User: A tryptophan on a beta strand marks this site on IlvH from Pasteurellaceae, along with a helix and an acidic tail. How should I judge substitutions in an antibody Fv against it?

Target: MDSSWRKSMTNELTIVAHHRPEILERILRVVRHRGFTVIKLKMNLENGKIWLDFVVEGERDICLLVHQLVKLEDIIDITTDEECECDE

Starting Fv: VH: EVQLVQSGAEVKKPGSSVKVSCKASGYTVTGLIIHWVRQAPGQGLEWIGEINLLKGETNYNQKFKDRATLTVDKSTSTAYMELSSLRSEDTAVYYCARLRLLPGPHITLDIWGQGTLVTVSS VL: DIQMTQSPSSVSASVGDRVTITCKASQGISDKLAWYQQKPGKSPKLLIYAANNLGSGVPSRFSDSGSGTDFTLTISSLQPEDFATYFCQQYYSDSLTFGGGTKVEIK

The predicted pose of the binder on its target:
């Protein structure tokens, strides 16, 4: 191993949330606050709920972001391209 | 890897209640919605309802709303389904299953518990 | 509730046969349909959803088609491990419903 430079990584997130006027802004604020950049975002309204398909980029563990996002009252569930495990 | 492990088979009398547990091994902060589905002998699958393991929010099939209660013990990542006022037609295998979100939007039930046989007889 | 009518209720087939199972919804459900396989004494297993999105580890001989109300599951060349019961399931509404099932048996 001849290098220890950090790499920026991309992650896919799918989020479903209750439809509230402010929910997208709250989610984006958490993403930015945790040091991630949104590369791609698609939003759909289905059955009175907001679905968000994100691609984000950052140098931190995506599970740090997921742990913060699930604290938002209006977040129903989040799926990532890998499982985010708690420390068991 | 997430697994769903259910409690053992039960034999119950009509009029009583049953409470089936479903423990998510490898607790995670994602994939938090558990669905309950039952299957009577030789029959198809019937959806009972869903519960969010973290937030406790529920959604019920109207057929079961007056008799089914879904609960969660957040500390153990365990979902519970209680069915009251049991009748012989409630004899079935009861499954829990994890909901997975997929882009689109799409959902699937991608991980299922092993099933719990509940037999209701006099 | 959205009723899911599945046909046939059973089919007898030989290894290598092409098997087609149909599922009809009582109203339009867009592409919000999944197929599950269940072997005797086992839990259901996700096969495929929404136009050829295969579940984990599901072989490519499984395919589905349809949109709106009429859907099909196709097994292009039946294998010994494919003898099972198959269920369709809609997720268009918040109240999930399943088809009655199709049992694929050895001829």
């Amino acid at each position: 191993m001849d290098s220890s430079w950090r790499k920026s990584m991309t992650n896919e997130l799918t989020i479903v949330a209750h439809h509230r006027p402010e929910i997208l802004e709250r989610i984006l604020r958490v993403v930015r606050h945790r040091g991630f950049t949104v590369i791609k975002l698609k939003m759909n309204l289905e059955n009175g709920k907001i679905w968000l398909d994100f691609v984000v980029e950052g140098e931190r563990d995506i599970c740090l972001l997921v742990h913060q996002l699930v604290k938002l009252e209006d977040i129903i569930d989040i799926t990532t391209d890998e499982e985010c495990e708690c420390d068991e | 890897e997430v697994q769903l492990v259910q409690s053992g088979a039960e034999v119950k009398k009509p009029g009583s209640s049953v409470k089936v547990s479903c423990k998510a091994s490898g607790y995670t902060v994602t994939g938090l919605i558990i669905h309950w589905v039952r299957q009577a002998p030789g029959q198809g699958l019937e959806w009972i309802g869903e519960i969010n393991l973290l937030k406790g929010e529920t959604n019920y099939n109207q057929k079961f709303k007056d008799r089914a209660t879904l609960t969660v013990d957040k500390s153990t990542s365990t979902a519970y389904m209680e069915l009251s006022s049991l009748r012989s037609e409630d004899t079935a295998v009861y499954y829990c299953a994890r909901l997975r979100l997929l882009p689109g939007p799409h959902i699937t039930l991608d991980i299922w518990g092993q099933g719990t046989l509940v037999t209701v007889s006099s | 509730d959205i009723q899911m009518t599945q046909s046939p209720s059973s089919v007898s087939a030989s290894v290598g046969d092409r098997v087609t199972i149909t599922c009809k919804a009582s109203q339009g459900i867009s592409d919000k349909l999944a197929w599950y396989q269940q072997k005797p004494g086992k839990s259901p297993k996700l096969l495929i959803y929404a136009a050829n999105n295969l579940g984990s580890g599901v072989p490519s001989r499984f395919s589905d088609s349809g949109s709106g109300t009429d859907f099909t599951l196709t097994i292009s060349s039946l294998q010994p491990e494919d003898f099972a019961t198959y269920f369709c399931q809609q997720y268009y509404s918040d109240s999930l419903t399943f088809g009655g099932g199709t049992k694929v048996e050895i001829k």

Expert: Compare each variant with the reference, the best design so far. Every structure and binding verdict here is computed, not measured. Antibody residues carry VH or VL, all others are the target's, and numbering is sequential along each chain.

User: Would VH Thr30Trp/Gly31Tyr/Ile33Gly bind more weakly than the starting Fv, or more strongly?

Expert: More weakly, the prediction says. VH Trp30 leaves Ile78 for Glu88, VH Tyr31 lies against Val66, Val70 and Ile78, and VH Gly33 trades packing on Asp77 for a backbone hydrogen bond. VH Val29 loses His67 and its backbone bond to Cys84, so the added bulk may unsettle CDR-H1.

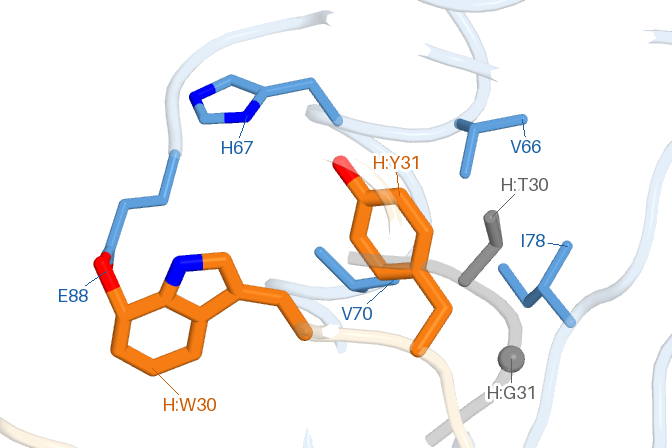
VH Gly31Tyr/Thr30Trp near Val66, Val70, Ile78 and Glu88, with the old binder overlaid on the new pose, old side chains gray, new ones orange and target residues blue. In every panel, a dashed line is a polar contact in that particular model; the discussion ignores those that don't recur across predictions.

User: What's the binding outcome of VH Thr28Phe/Lys55Tyr with VL Ser93Tyr?

Expert: A predicted reduction. VH Phe28 only grazes Cys84, where threonine packs. VH Tyr55 keeps hydrogen bonds to the Leu72 and Glu73 backbone but loses Ile75, perhaps because a hydroxyl serves fewer carbonyls than lysine's ammonium group. VL position 93 skims Asn47 either way.

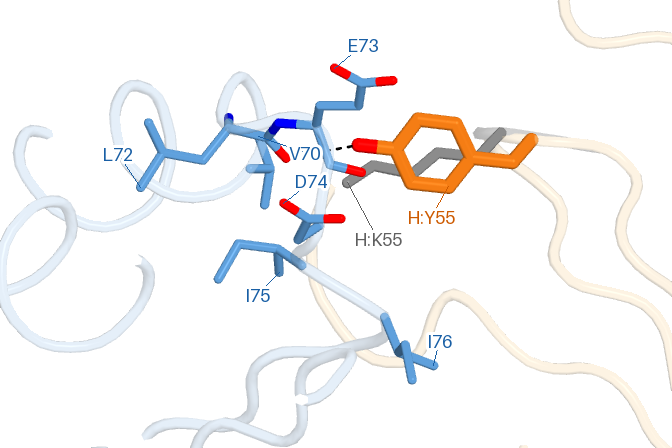
VH Lys55Tyr beside Leu72, Glu73 and Ile75.

User: I need a binder at least as good as the reference. Does VH Val29Met/Arg100Ser/Pro105Trp clear that bar?

Expert: No, it is predicted to fall far short. No reliable pose emerges, so the new contacts are unknown. The substitutions put three footholds at risk: VH Val29 on His67 and Cys84, VH Arg100 on Thr79, Thr80 and Glu83, and VH Pro105 on Glu46 and Trp51.

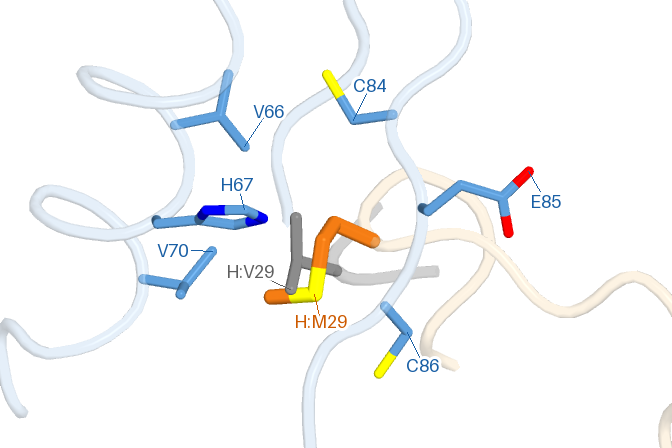
VH Val29Met with Val66, His67, Val70 and Cys84.

User: Would VH Thr30Gly/Leu32Ile be weaker than the reference, or stronger?

Expert: Stronger, by prediction, so it becomes the reference. VH Gly30 only brushes Ile78, where threonine packs, and VH Ile32 keeps the backbone hydrogen bond to Asp77. These contacts don't explain the gain, though glycine's flexibility may help the loop settle.

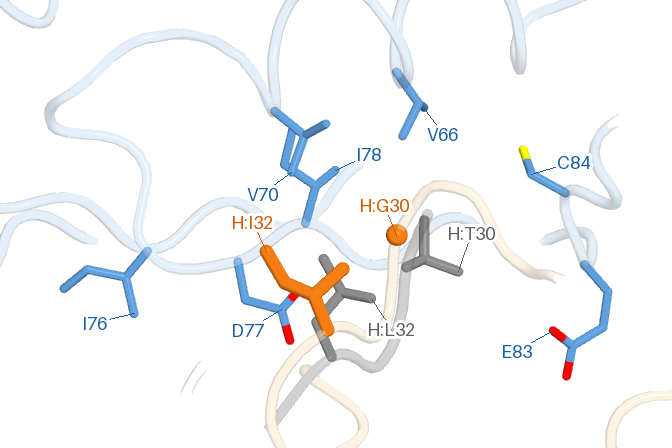
VH Thr30Gly/Leu32Ile near Val66, Asp77 and Ile78.

User: What comes of VH Val29Phe/Pro105Lys with VL Lys32Arg?

Expert: A computed improvement, and all three carry forward. VH Phe29 keeps valine's contacts and spreads onto Val66, Val70 and Glu85, bridging helix and tail. VH Lys105 stays on Trp51, adds Asn44 and forms a salt bridge with Glu46. VL Arg32 also pairs with Glu46, where lysine has no steady partner. Both hydrophobic burial and charge pairing could contribute.

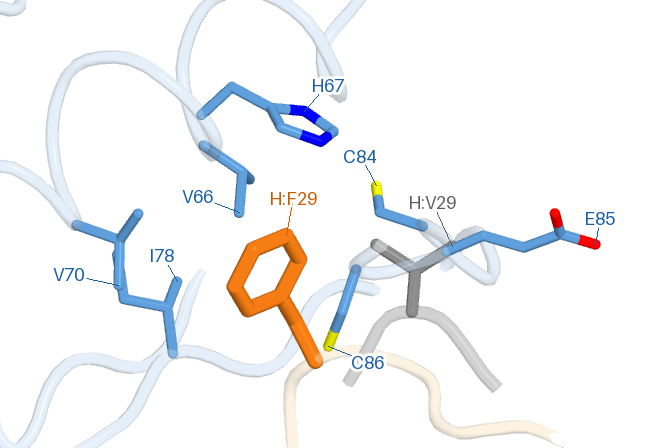
VH Val29Phe among Val66, His67, Val70 and Cys86, with the old binder overlaid.

User: Does VH Thr28Leu/Phe29Trp/Pro103Leu at least match the reference?

Expert: No, its modelled binding falls short. VH Leu28 adds Glu83, and VH Leu103 gains packing around Glu12 and Thr79. However, VH Trp29 loses His67 and Glu85, and VH Ile32 loses its bond to Asp77. The indole may be too large here.

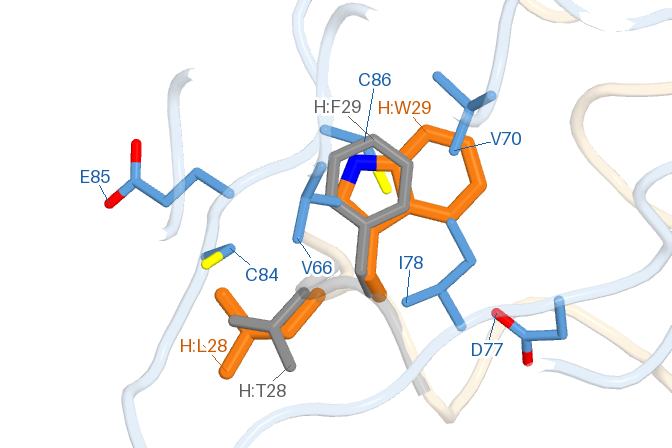
VH Phe29Trp/Thr28Leu near Val66, Val70, Cys84 and Cys86.

User: Would VH Gly30Asp/Gly31Val/Asn52Ile weaken binding or strengthen it?

Expert: It is expected to weaken it greatly. The pose shifts, and VH positions 30 and 31 lose their backbone bonds to the Asp77 strand. VH Ile52 rests against Lys49 and Ile76 but lacks asparagine's hydrogen bond to the Ile76 backbone. Side chains may crowd this close approach, and Asp77 may repel the new aspartate.

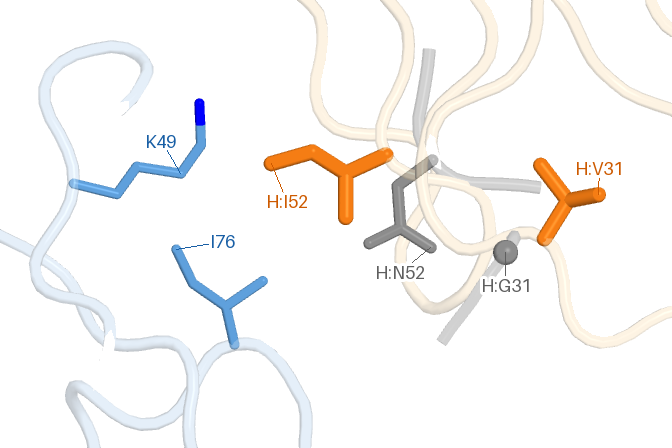
VH Asn52Ile/Gly31Val with Lys49 and Ile76, with the old binder overlaid.

User: What's the outcome of VH Leu102Ile/His106Asn?

Expert: No meaningful shift in predicted binding, so the reference stays. VH position 102 remains peripheral. VH Asn106 sits more closely on Trp51 than histidine does, while VH Leu101 loses Thr14 and Val16, possibly cancelling any benefit.

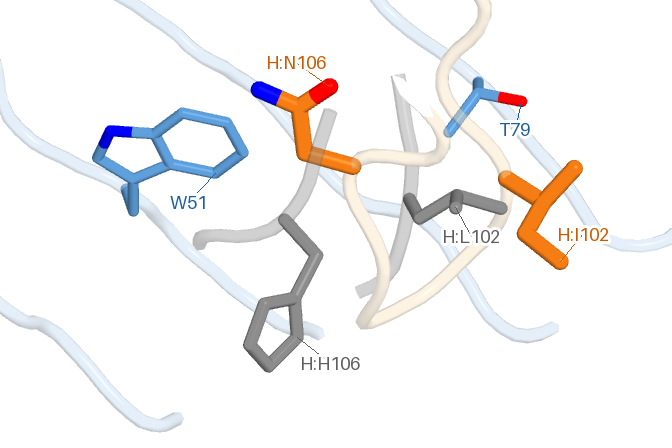
VH Leu102Ile/His106Asn near Trp51 and Thr79.

User: Is VH Phe29Leu/Gly30Asp/Leu101Phe at least as good as the reference?

Expert: No, it is computed to be far weaker, with no trustworthy pose to inspect. In the reference, VH Phe29 covers the helix, VH Gly30 bonds to Asp77 and Ile78, and VH Leu101 nestles among Thr14, Val16, Trp51 and Asp77 to Thr79. A ring might overfill that last spot, but any of the three could be responsible.

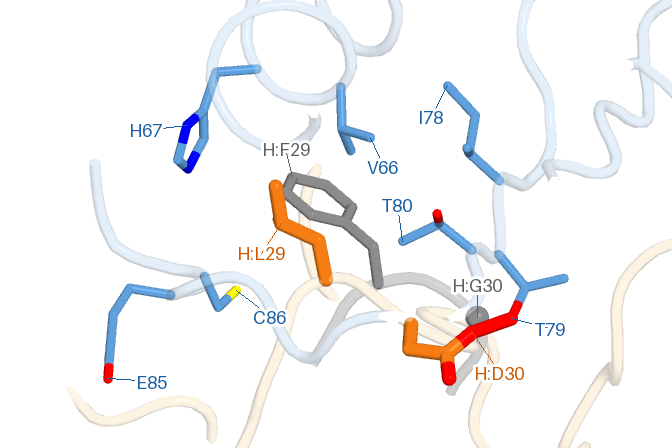
VH Phe29Leu/Gly30Asp with Val66, His67 and Ile78.

User: Would VH Leu99Gln/Leu102Ile/Thr108Ile be weaker or stronger?

Expert: Stronger, as modelled, making it the new reference. VH Gln99 hydrogen-bonds to Asp77, where leucine has no steady contact. VH Ile102 only grazes Thr14, and VH position 108 stays off the target. Elsewhere, VH Arg98 regains a salt bridge with Glu83. An amide suits a neighbouring carboxylate, though no variant isolates its effect.

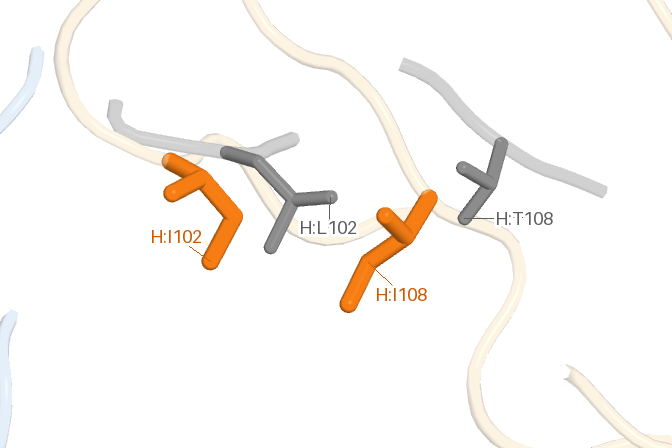
VH Leu102Ile/Thr108Ile, with no target residue close enough to draw.

User: What happens to binding with VH Phe29Val/Gly31His/Arg98Glu?

Expert: A predicted reduction. VH Val29 loses His67 and Val70, while VH His31, like glycine, makes only glancing contact. The Glu83 salt bridges from VH positions 98 and 100 both disappear. Reduced helix coverage and an acid near the acidic tail are plausible causes.

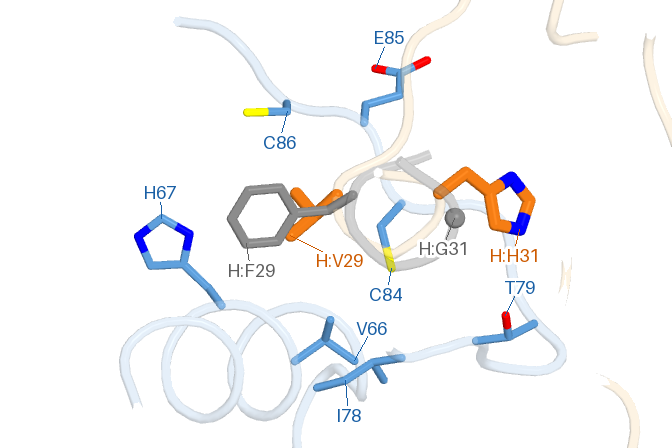
VH Phe29Val/Gly31His near Val66, His67, Ile78 and Cys84.

User: Does VH Phe29Ser/Ile102Pro/Pro103Arg clear the bar the reference sets?

Expert: No, it is expected to fall short. VH Arg103 keeps Asp53 and adds Glu12 and a hydrogen bond to the Phe54 backbone, and VH Pro102 stays marginal. VH Ser29 gives up the ring's packing and the Cys84 backbone bond, which probably outweighs those additions.

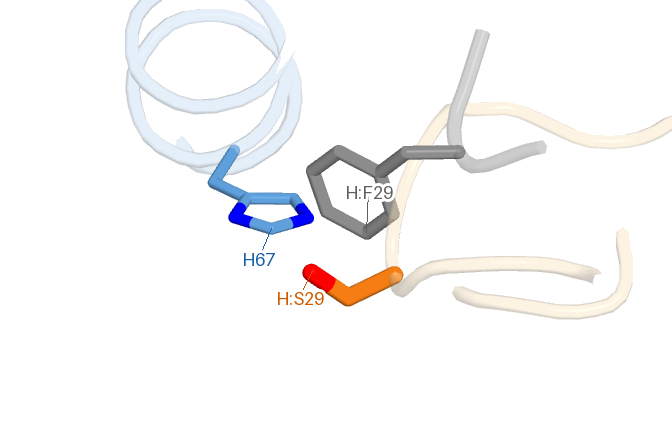
VH Phe29Ser near His67, with the old binder overlaid.

User: Would VH Leu54Val/Arg100Lys bind more weakly or more strongly?

Expert: Probably neither; the predictions are roughly equal, and the reference stands. VH Val54 still meets Val70. VH Lys100 keeps Thr79 but loses the Thr80 hydrogen bond and Glu83 salt bridge. New packing by VH Ile32 and VH Lys55 may compensate.

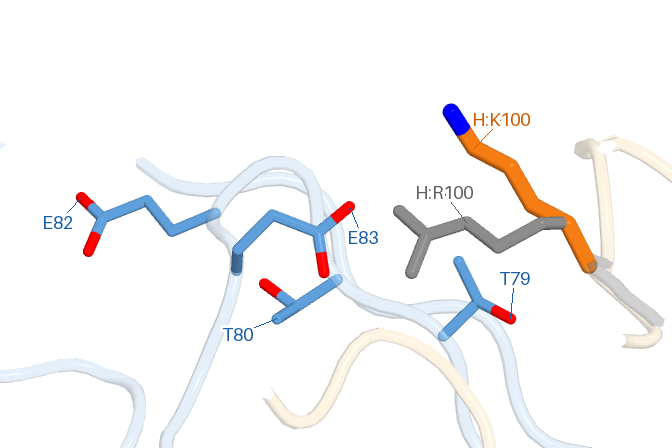
VH Arg100Lys beside Thr79, Thr80 and Glu83.

User: What's the outcome of VH Leu54Thr with VL Asp94Ser?

Expert: No meaningful computed shift, so neither is kept. VH Thr54 loosens the contact with Val70, and VL Ser94 loses the salt bridge to Lys49, suggesting that neither interaction contributes much.

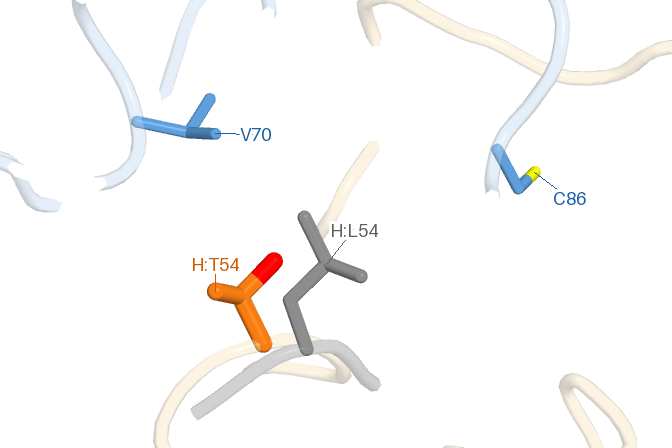
VH Leu54Thr with Val70 and Cys86.

User: Does VH Ile33Tyr/Leu54Phe bind at least as well as the reference?

Expert: No, it falls short in the prediction. VH Tyr33 keeps Asp77 and adds Ile76, and VH Phe54 stays on Val70, while VH Tyr27 comes off Cys86. The contacts offer no clear explanation.

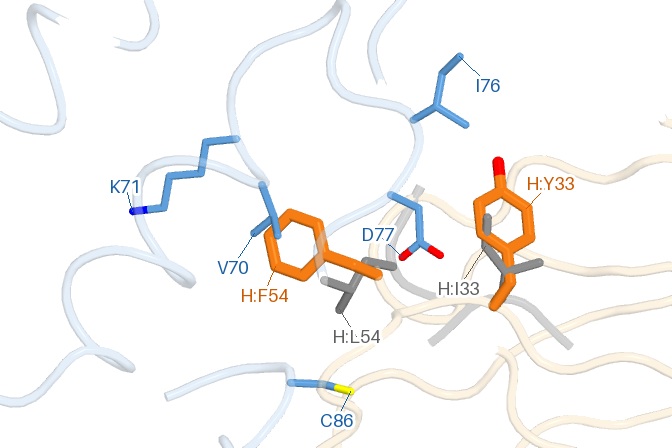
VH Ile33Tyr/Leu54Phe near Val70, Ile76 and Asp77.

User: Which design is best overall?

Expert: The one carrying VH Val29Phe/Thr30Gly/Leu32Ile/Leu99Gln/Leu102Ile/Pro105Lys/Thr108Ile and VL Lys32Arg. It is predicted to bind far better than the start, with a confidently modelled interface.

Its sequence: VH: EVQLVQSGAEVKKPGSSVKVSCKASGYTFGGIIIHWVRQAPGQGLEWIGEINLLKGETNYNQKFKDRATLTVDKSTSTAYMELSSLRSEDTAVYYCARQRLIPGKHIILDIWGQGTLVTVSS VL: DIQMTQSPSSVSASVGDRVTITCKASQGISDRLAWYQQKPGKSPKLLIYAANNLGSGVPSRFSDSGSGTDFTLTISSLQPEDFATYFCQQYYSDSLTFGGGTKVEIK

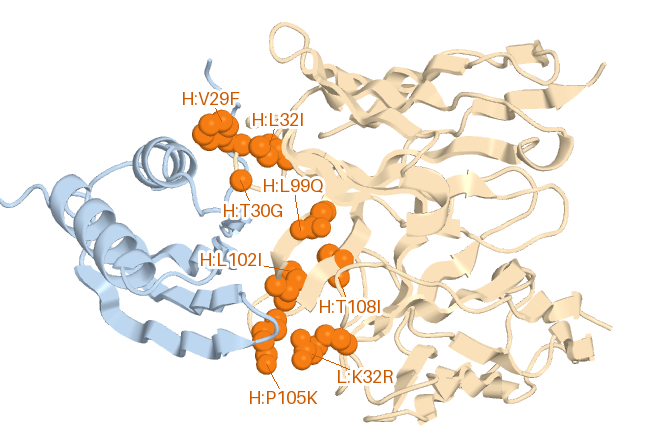
The whole final complex, with the target pale blue, the binder pale orange and side chains that differ from the start as orange spheres.

User: What does this target want from a binder?

Expert: The predictions favor two hydrophobic anchors: phenylalanine at VH 29 against Val66, His67 and Val70, and leucine at VH 101 beside Val16 and Trp51. They favor glycines at VH 30 and 31 along the Asp77 strand, and hydrogen-bond donors at VH 52 and 55 for exposed target backbone. The target's acids suit polar or positive partners: VH Gln99 for Asp77, VH Lys105 and VL Arg32 for Glu46, and VH Arg98 for Glu83. Smaller residues at VH 54, lysine at VH 100 and serine at VL 94 appear tolerated.

Because the substitutions come in groups, each preference is an inference. Still, the predictions argue against replacing VH Phe29, adding bulk at VH 28, 30 or 31, pairing aromatic rings at VH 33 and 54, or placing acids at VH 30 or 98 near this already acidic surface.